# Swapping side chains on a minibinder for an HPt domain

The target was an HPt domain-containing protein from unclassified Candidatus Omnitrophota.

Target sequence: MENKKLLVDLAQNSSSLHITPQIYLRILQKAIDQTSQDIKDMESALPISDYPKVQTITHKLIGDYENLRITMLSSLARQMNVMVKAQQDTEKIVLLLNDFVTYFEQLRQFVAKSKTT

Starting binder: MSLKEEIDKLVKELKELIKKIDNPEEKNLLKEIINRIFEYRATGKESLEIFINLFKLILRLFQN

Structure prediction before any mutation:
């Protein structure tokens, strides 16, 4: 199985940061909003080989999601960052971005459902 | 320098950011986070490092 399911432990993540789940979700929502634009920027940058832009964005995303304890996203951002620094195979970077988007959309849905509770 | 001094610097930066934010819900969120640091200040070095990293993230997310 490819493990395309994102698992978010809200209680664990917020407790490890010493904040309430409600505070954690509000911070996470702000990060999600910026990540939506970051994804669009990377999708525009990769076809024209603007690797410095992708490197800057992926470096930011690593920090954002490590701090928020969303390790699947930070791990994928790190893999993209390593490949773009090495100026490696754009096609592989695009595949990693597609995986990132898949998990990111699950995160968006998780947060949206958490707000309705 | 010290973790206490770094936290004090970040709290000052966060308070300055709060003055620039127009959204009252975002202002209240940031004020709540500052209050949490004062509640946990006596916990240990590892807890203080968590708040330092959290504050740096918040500064990045809420700056224009």
């Amino acid at each position: 199985m490819e493990n395309k399911k994102l698992l978010v432990d809200l209680a664990q993540n917020s407790s490890s940061l010493h904040i309430t789940p409600q505070i954690y979700l509000r911070i996470l929502q702000k990060a999600i909003d910026q990540t939506s634009q970051d994804i669009k920027d990377m999708e525009s940058a990769l076809p024209i080989s603007d690797y410095p832009k992708v490197q800057t964005i992926t470096h930011k995303l690593i920090g954002d999601y490590e701090n928020l304890r969303i390790t699947m996203l930070s791990s994928l951002a790190r893999q993209m960052n390593v490949m773009v620094k090495a100026q490696q195979d754009t096609e592989k970077i695009v595949l990693l971005l597609n995986d990132f988007v898949t998990y990111f959309e699950q995160l968006r849905q998780f947060v949206a459902k958490s707000k309705t509770t | 320098m010290s973790l206490k001094e770094e936290i004090d610097k970040l709290v000052k930066e966060l308070k300055e950011l709060i003055k620039k934010i127009d959204n009252p819900e975002e202002k209240n969120l940031l004020k709540e986070i500052i209050n949490r640091i004062f509640e946990y200040r006596a916990t240990g070095k590892e807890s203080l490092e968590i708040f330092i990293n959290l504050f740096k993230l918040i500064l990045r997310l809420f700056q224009n």

All structures and outcomes here were predicted by computer, and none has been confirmed by experiment.

## Helix 3 and the target surface beneath it

Round 1 made the swap R60K, which ranked about level with the starting design. The binder's R60, on helix 3, had formed a salt bridge with the target's D64, and lysine formed one too. Either positive side chain appeared to suit this acidic partner. The starting design remained the current lead.

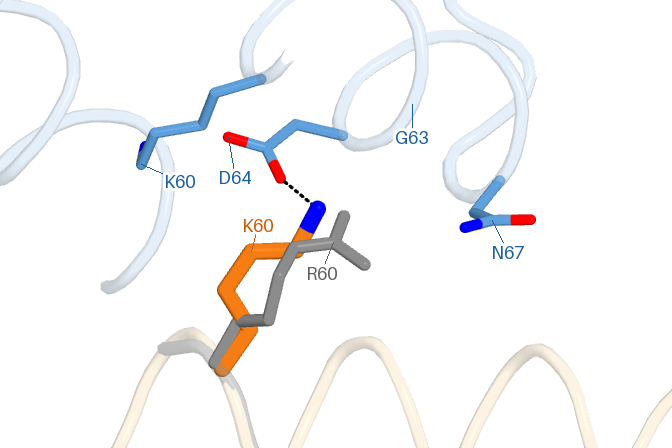
R60K near the target's K60, G63, D64 and N67, with the old side chain in gray, the new one in orange and target residues in blue. Throughout, dashed lines are the polar contacts of just the one model drawn; the text follows the consensus of the predictions, so the two can differ.

In round 2, L54T ranked lower and was dropped. The binder's L54 had only grazed the target's L17, I19 and I27, whereas threonine hydrogen-bonded to the backbone of L17. The binder's E46 also gained a hydrogen bond to the target's H18, and its L57 packed against the target's N67. These gains did not explain the result, though a small polar residue may have suited the greasy surroundings less well than leucine.

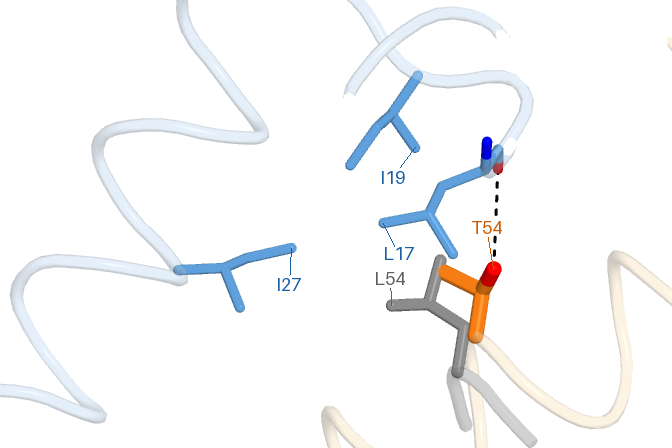
L54T beside the target's L17, I19 and I27.

Round 3 tried L61P, and predicted binding was weaker. Near the end of helix 3, L61 had packed against the target's K30, A31 and Q34, with a backbone hydrogen bond to Q34. Proline held no steady contact. The binder's L29 and I33 also lost the target's I23, and its F62 lost K30, while new contacts formed with the target's I27 and N67. Proline lacks a backbone NH and tends to disrupt helices, which may have driven this rearrangement.

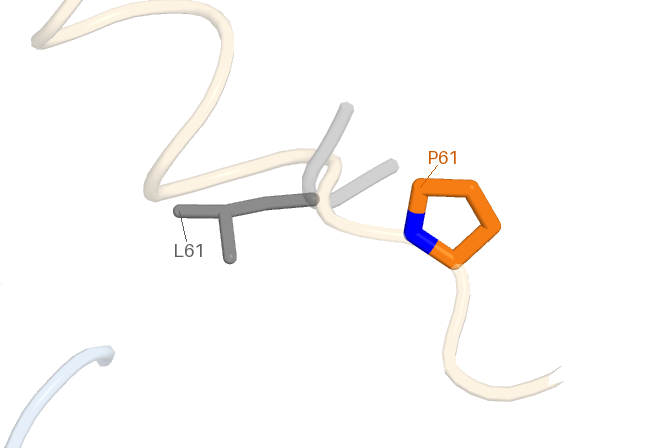
L61P, with the old binder laid onto the new pose and no target residue near enough to be drawn.

L61S, in round 4, ranked far lower. No reliable bound arrangement emerged, so there were no new contacts to read. Serine was probably too small and polar to replace leucine against the target's A31 and the carbon chain of K30. The binder kept L61.

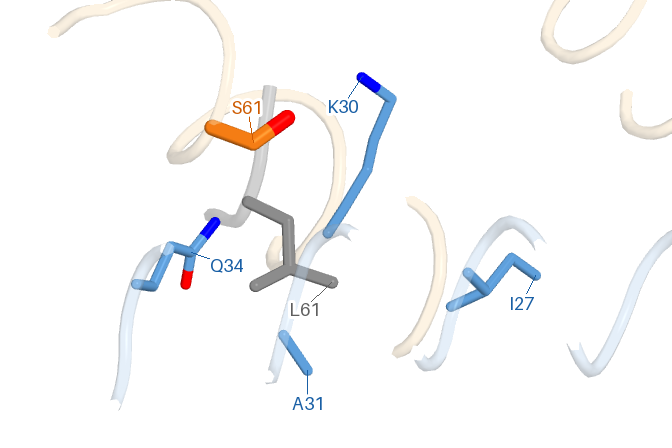
L61S with the target's I27, K30, A31 and Q34.

## Around the target's N67, K30 and D64

Round 5 tested N53D and left the ranking essentially unchanged. Asparagine and aspartate at this helix 3 position both just brushed the target's N67, so the added negative charge probably had little to interact with. The swap was not kept.

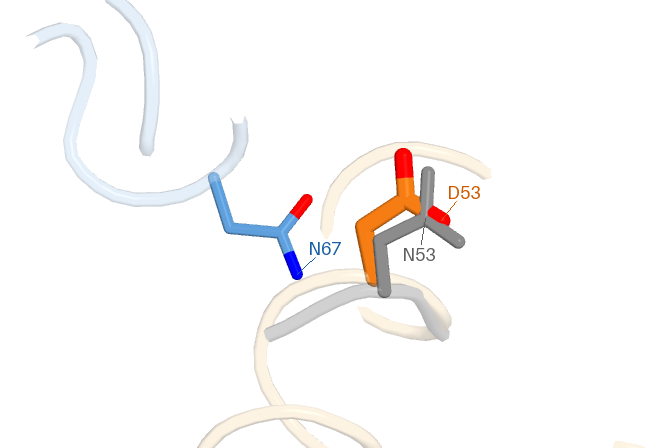
N53D next to the target's N67.

With E26R in round 6, predicted binding weakened. The binder's E26, on helix 2, had made a salt bridge with the target's K30. Arginine put a positive charge beside that lysine, presumably turning attraction into repulsion. E26 stayed.

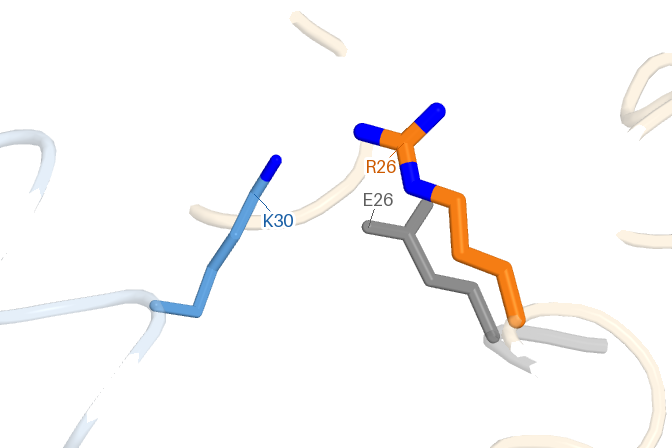
E26R facing the target's K30.

Round 7 brought L61W, which ranked below the current lead. Tryptophan packed against the target's I27, K30 and A31 but lost both of leucine's contacts with Q34. The binder's N28 gained a hydrogen bond to the target's R26. Together with proline and serine, this suggested that position 61 depended on shape as well as hydrophobicity.

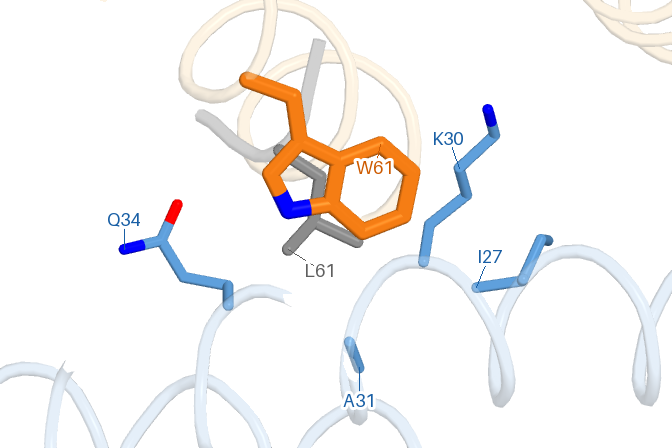
L61W among the target's I27, K30, A31 and Q34.

The round 8 swap, N53S, made no appreciable difference to predicted binding. Serine, like asparagine and aspartate, only skimmed the target's N67. The binder's position 53 looked peripheral, at least for small polar residues.

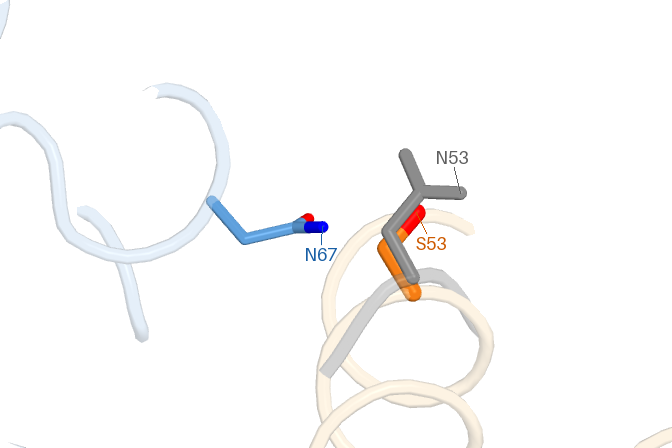
N53S alongside the target's N67.

Round 9 combined F51N+R60T, both on helix 3, and ranked about the same. The binder's F51 had rested on the target's H18, where asparagine found no lasting contact. Threonine gave up the salt bridge and lay only loosely against the target's Q34, K60 and D64. Neither original contact seemed essential, although the pair could have hidden offsetting effects. The starting design was still the current lead.

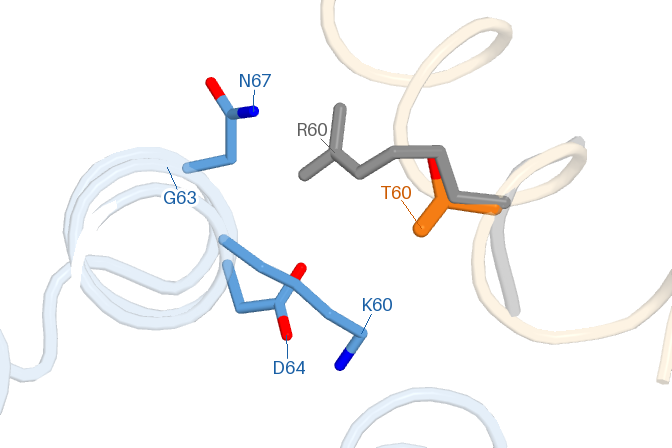
R60T near the target's K60, G63, D64 and N67.

## The target's H18–T20 loop and nearby helices

In round 10, R36Q ranked higher. On helix 2, the binder's R36 had packed against the target's I19 and hydrogen-bonded to the backbone of H18. Glutamine instead hydrogen-bonded to both the backbone and the side chain of the target's T20. A shorter, neutral amide can donate and accept hydrogen bonds, which plausibly matched this loop better. This design became the current lead.

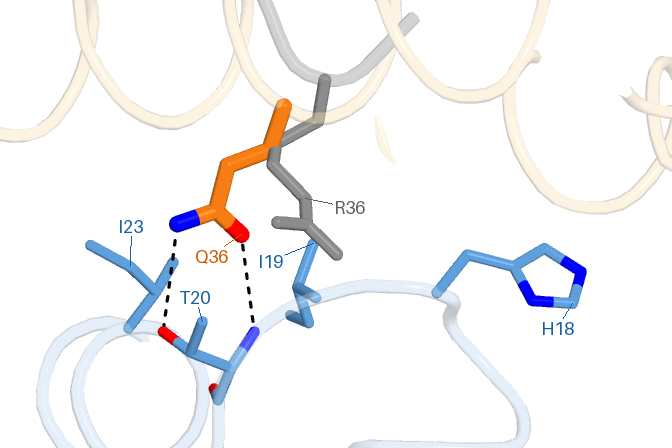
R36Q at the target's H18, I19, T20 and I23.

Round 11 added I50T, and predicted binding was stronger again. On helix 3, threonine packed against the target's L17 as isoleucine had. The binder's Q36 gained packing against the target's I19, and its S47 against H18. The smaller branched residue may have let the loop settle closer. I50T was carried forward with R36Q.

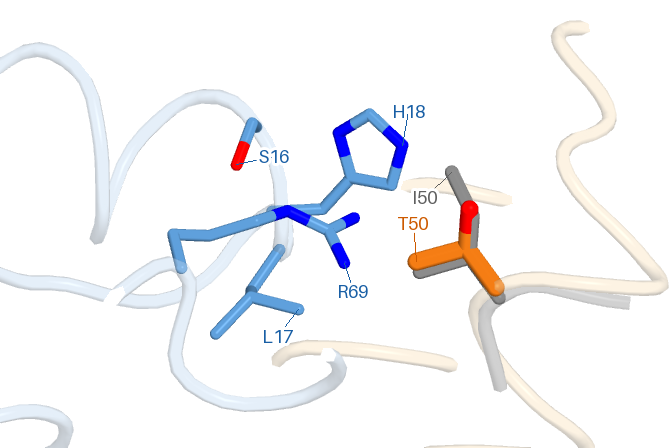
I50T with the target's S16, L17, H18 and R69.

F55L+F62Y, two helix 3 swaps, ranked above the current lead in round 12. Neither residue at the binder's position 55 touched the target consistently, and tyrosine at 62 lay against the target's K30 just as phenylalanine had. The binder's S47 lost its hydrogen bond and packing with the target's H18. The contacts offered no explanation for the gain, and neither swap could be credited alone. Both joined the current lead.

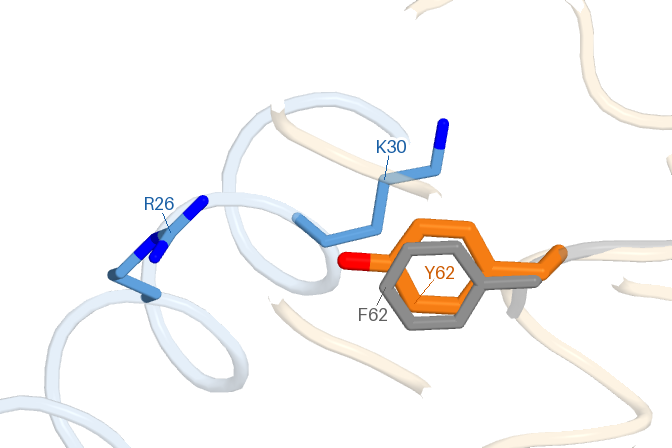
F62Y beside the target's R26 and K30.

Round 13 paired L29T+Y40N on helix 2, and predicted binding was weaker. The binder's L29 had covered the target's I23 and R26, but threonine reached only R26. The binder's Y40 had packed against and hydrogen-bonded to the target's H18, which asparagine hardly reached. The binder's E25 also lost its backbone hydrogen bond to the target's R26, and its L61 lost packing on K30. Either shortened side chain could have been responsible, and neither was kept.

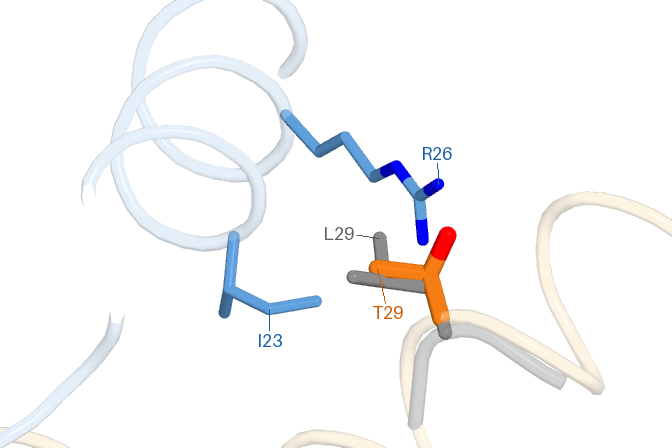
L29T with the target's I23 and R26.

For E26S+Q36R in round 14, the ranking fell sharply. Serine gave up the salt bridge to the target's K30 and merely grazed R26. Arginine returned to the backbone of the target's H18, abandoning glutamine's contacts with I19 and T20, while the binder's S47 regained a hydrogen bond to H18. Rounds 6 and 10 suggested that both swaps could have hurt, but their shares could not be separated. The current lead stood.

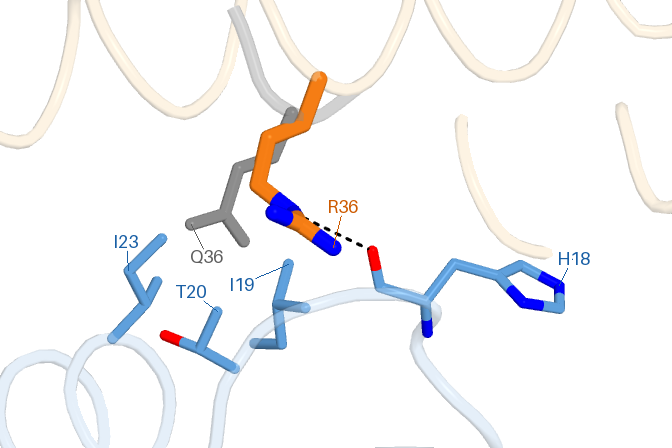
Q36R at the target's H18, I19, T20 and I23.

## From the target's I23 and I27 to the interface edges

Round 15 introduced I33S, and predicted binding was much weaker. The binder's I33, on helix 2, had packed against the target's I23 and I27, while serine kept only a faint contact with I23. The binder's E25, E32 and F51 also lost their contacts with the target's R26, I23 and H18, respectively. New packing by the binder's Q36 on I23 and E46 on H18 did not make up for this. Isoleucine seemed to anchor a hydrophobic patch that serine could not cover.

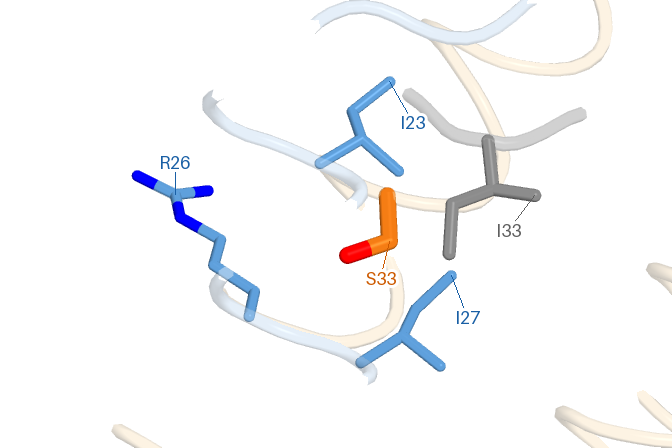
I33S opposite the target's I23, R26 and I27.

In round 16, E25D+L57F ranked roughly level with the current lead. Aspartate on helix 2 preserved the backbone hydrogen bond to the target's R26. Phenylalanine on helix 3 kept leucine's packing against the target's D64 and L68 and also reached I27 and N67. The broader contact brought no net gain in this pairing, and the swaps were not kept.

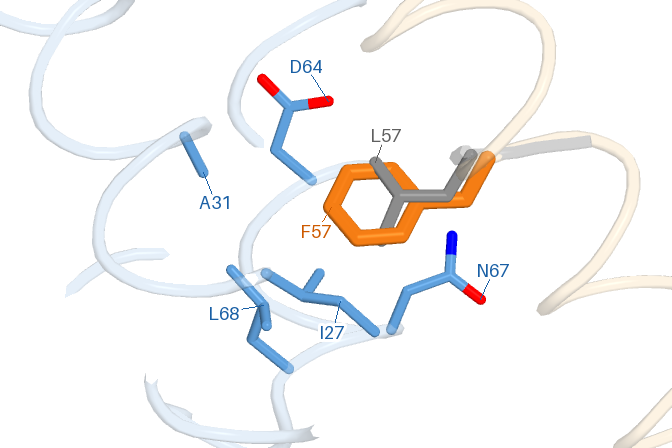
L57F among the target's I27, A31, D64, N67 and L68.

L61R ranked far lower in round 17. Leucine had packed against the target's K30 and A31 and made a backbone hydrogen bond to Q34, but with arginine the binder had no dependable placement. A long, positive side chain probably fitted poorly where leucine had lain against a lysine and an alanine. L61 was retained.

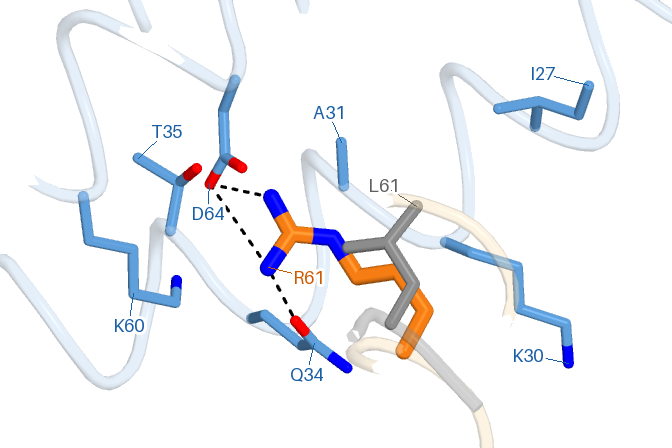
L61R with the target's I27, K30, A31, Q34, T35, K60 and D64.

Round 18 tried Y40T, which gave weaker predicted binding. Threonine still packed against the target's H18 but lacked tyrosine's hydrogen bond, and the binder's Q36 lost its side-chain hydrogen bond and packing with the target's T20. Tyrosine's reach may have steadied the whole loop, an idea consistent with Y40N in round 13. The current lead kept Y40.

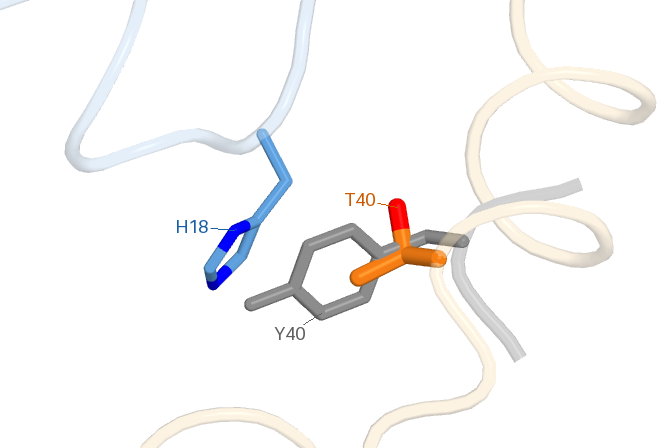
Y40T beside the target's H18.

## The interface as a whole

The best design was the current lead from round 12, carrying R36Q+I50T+F55L+F62Y. It ranked far higher than the starting design, and its interface was predicted with confidence.

Final binder: MSLKEEIDKLVKELKELIKKIDNPEEKNLLKEIINQIFEYRATGKESLETFINLLKLILRLYQN

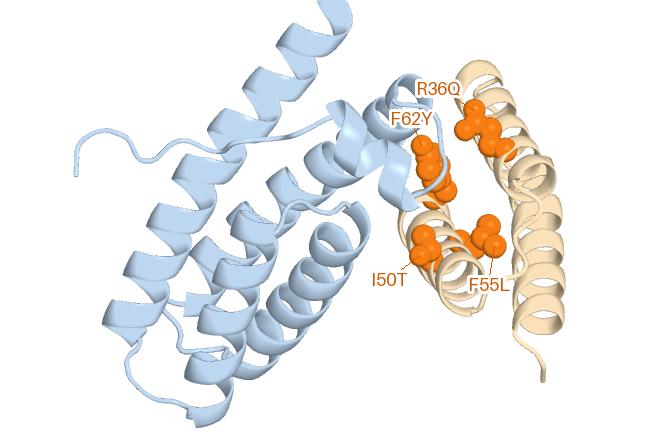
The final complex, with the target in pale blue, the binder in pale orange and the side chains that differ from the start as orange spheres.

The predictions favored a hydrophobic center, with the binder's I33 against the target's I23 and I27, and its L61 against the target's K30 and A31. The binder's L29, L54, L57 and I58 supplied further packing. At the target's L17 and adjoining loop, the preferred binder residues were a neutral glutamine at 36 to hydrogen-bond with T20, a tyrosine at 40 to reach H18 and a small threonine at 50. The target's K30 was better matched by glutamate than arginine at binder position 26. The binder's L55 and Y62 were supported only as a pair, while its positions 51, 53 and 60 tolerated the swaps tried.

The predictions argued against small polar residues at binder positions 33, 40 and 54, arginine at 26 or 36, and proline, serine, tryptophan or arginine in place of L61.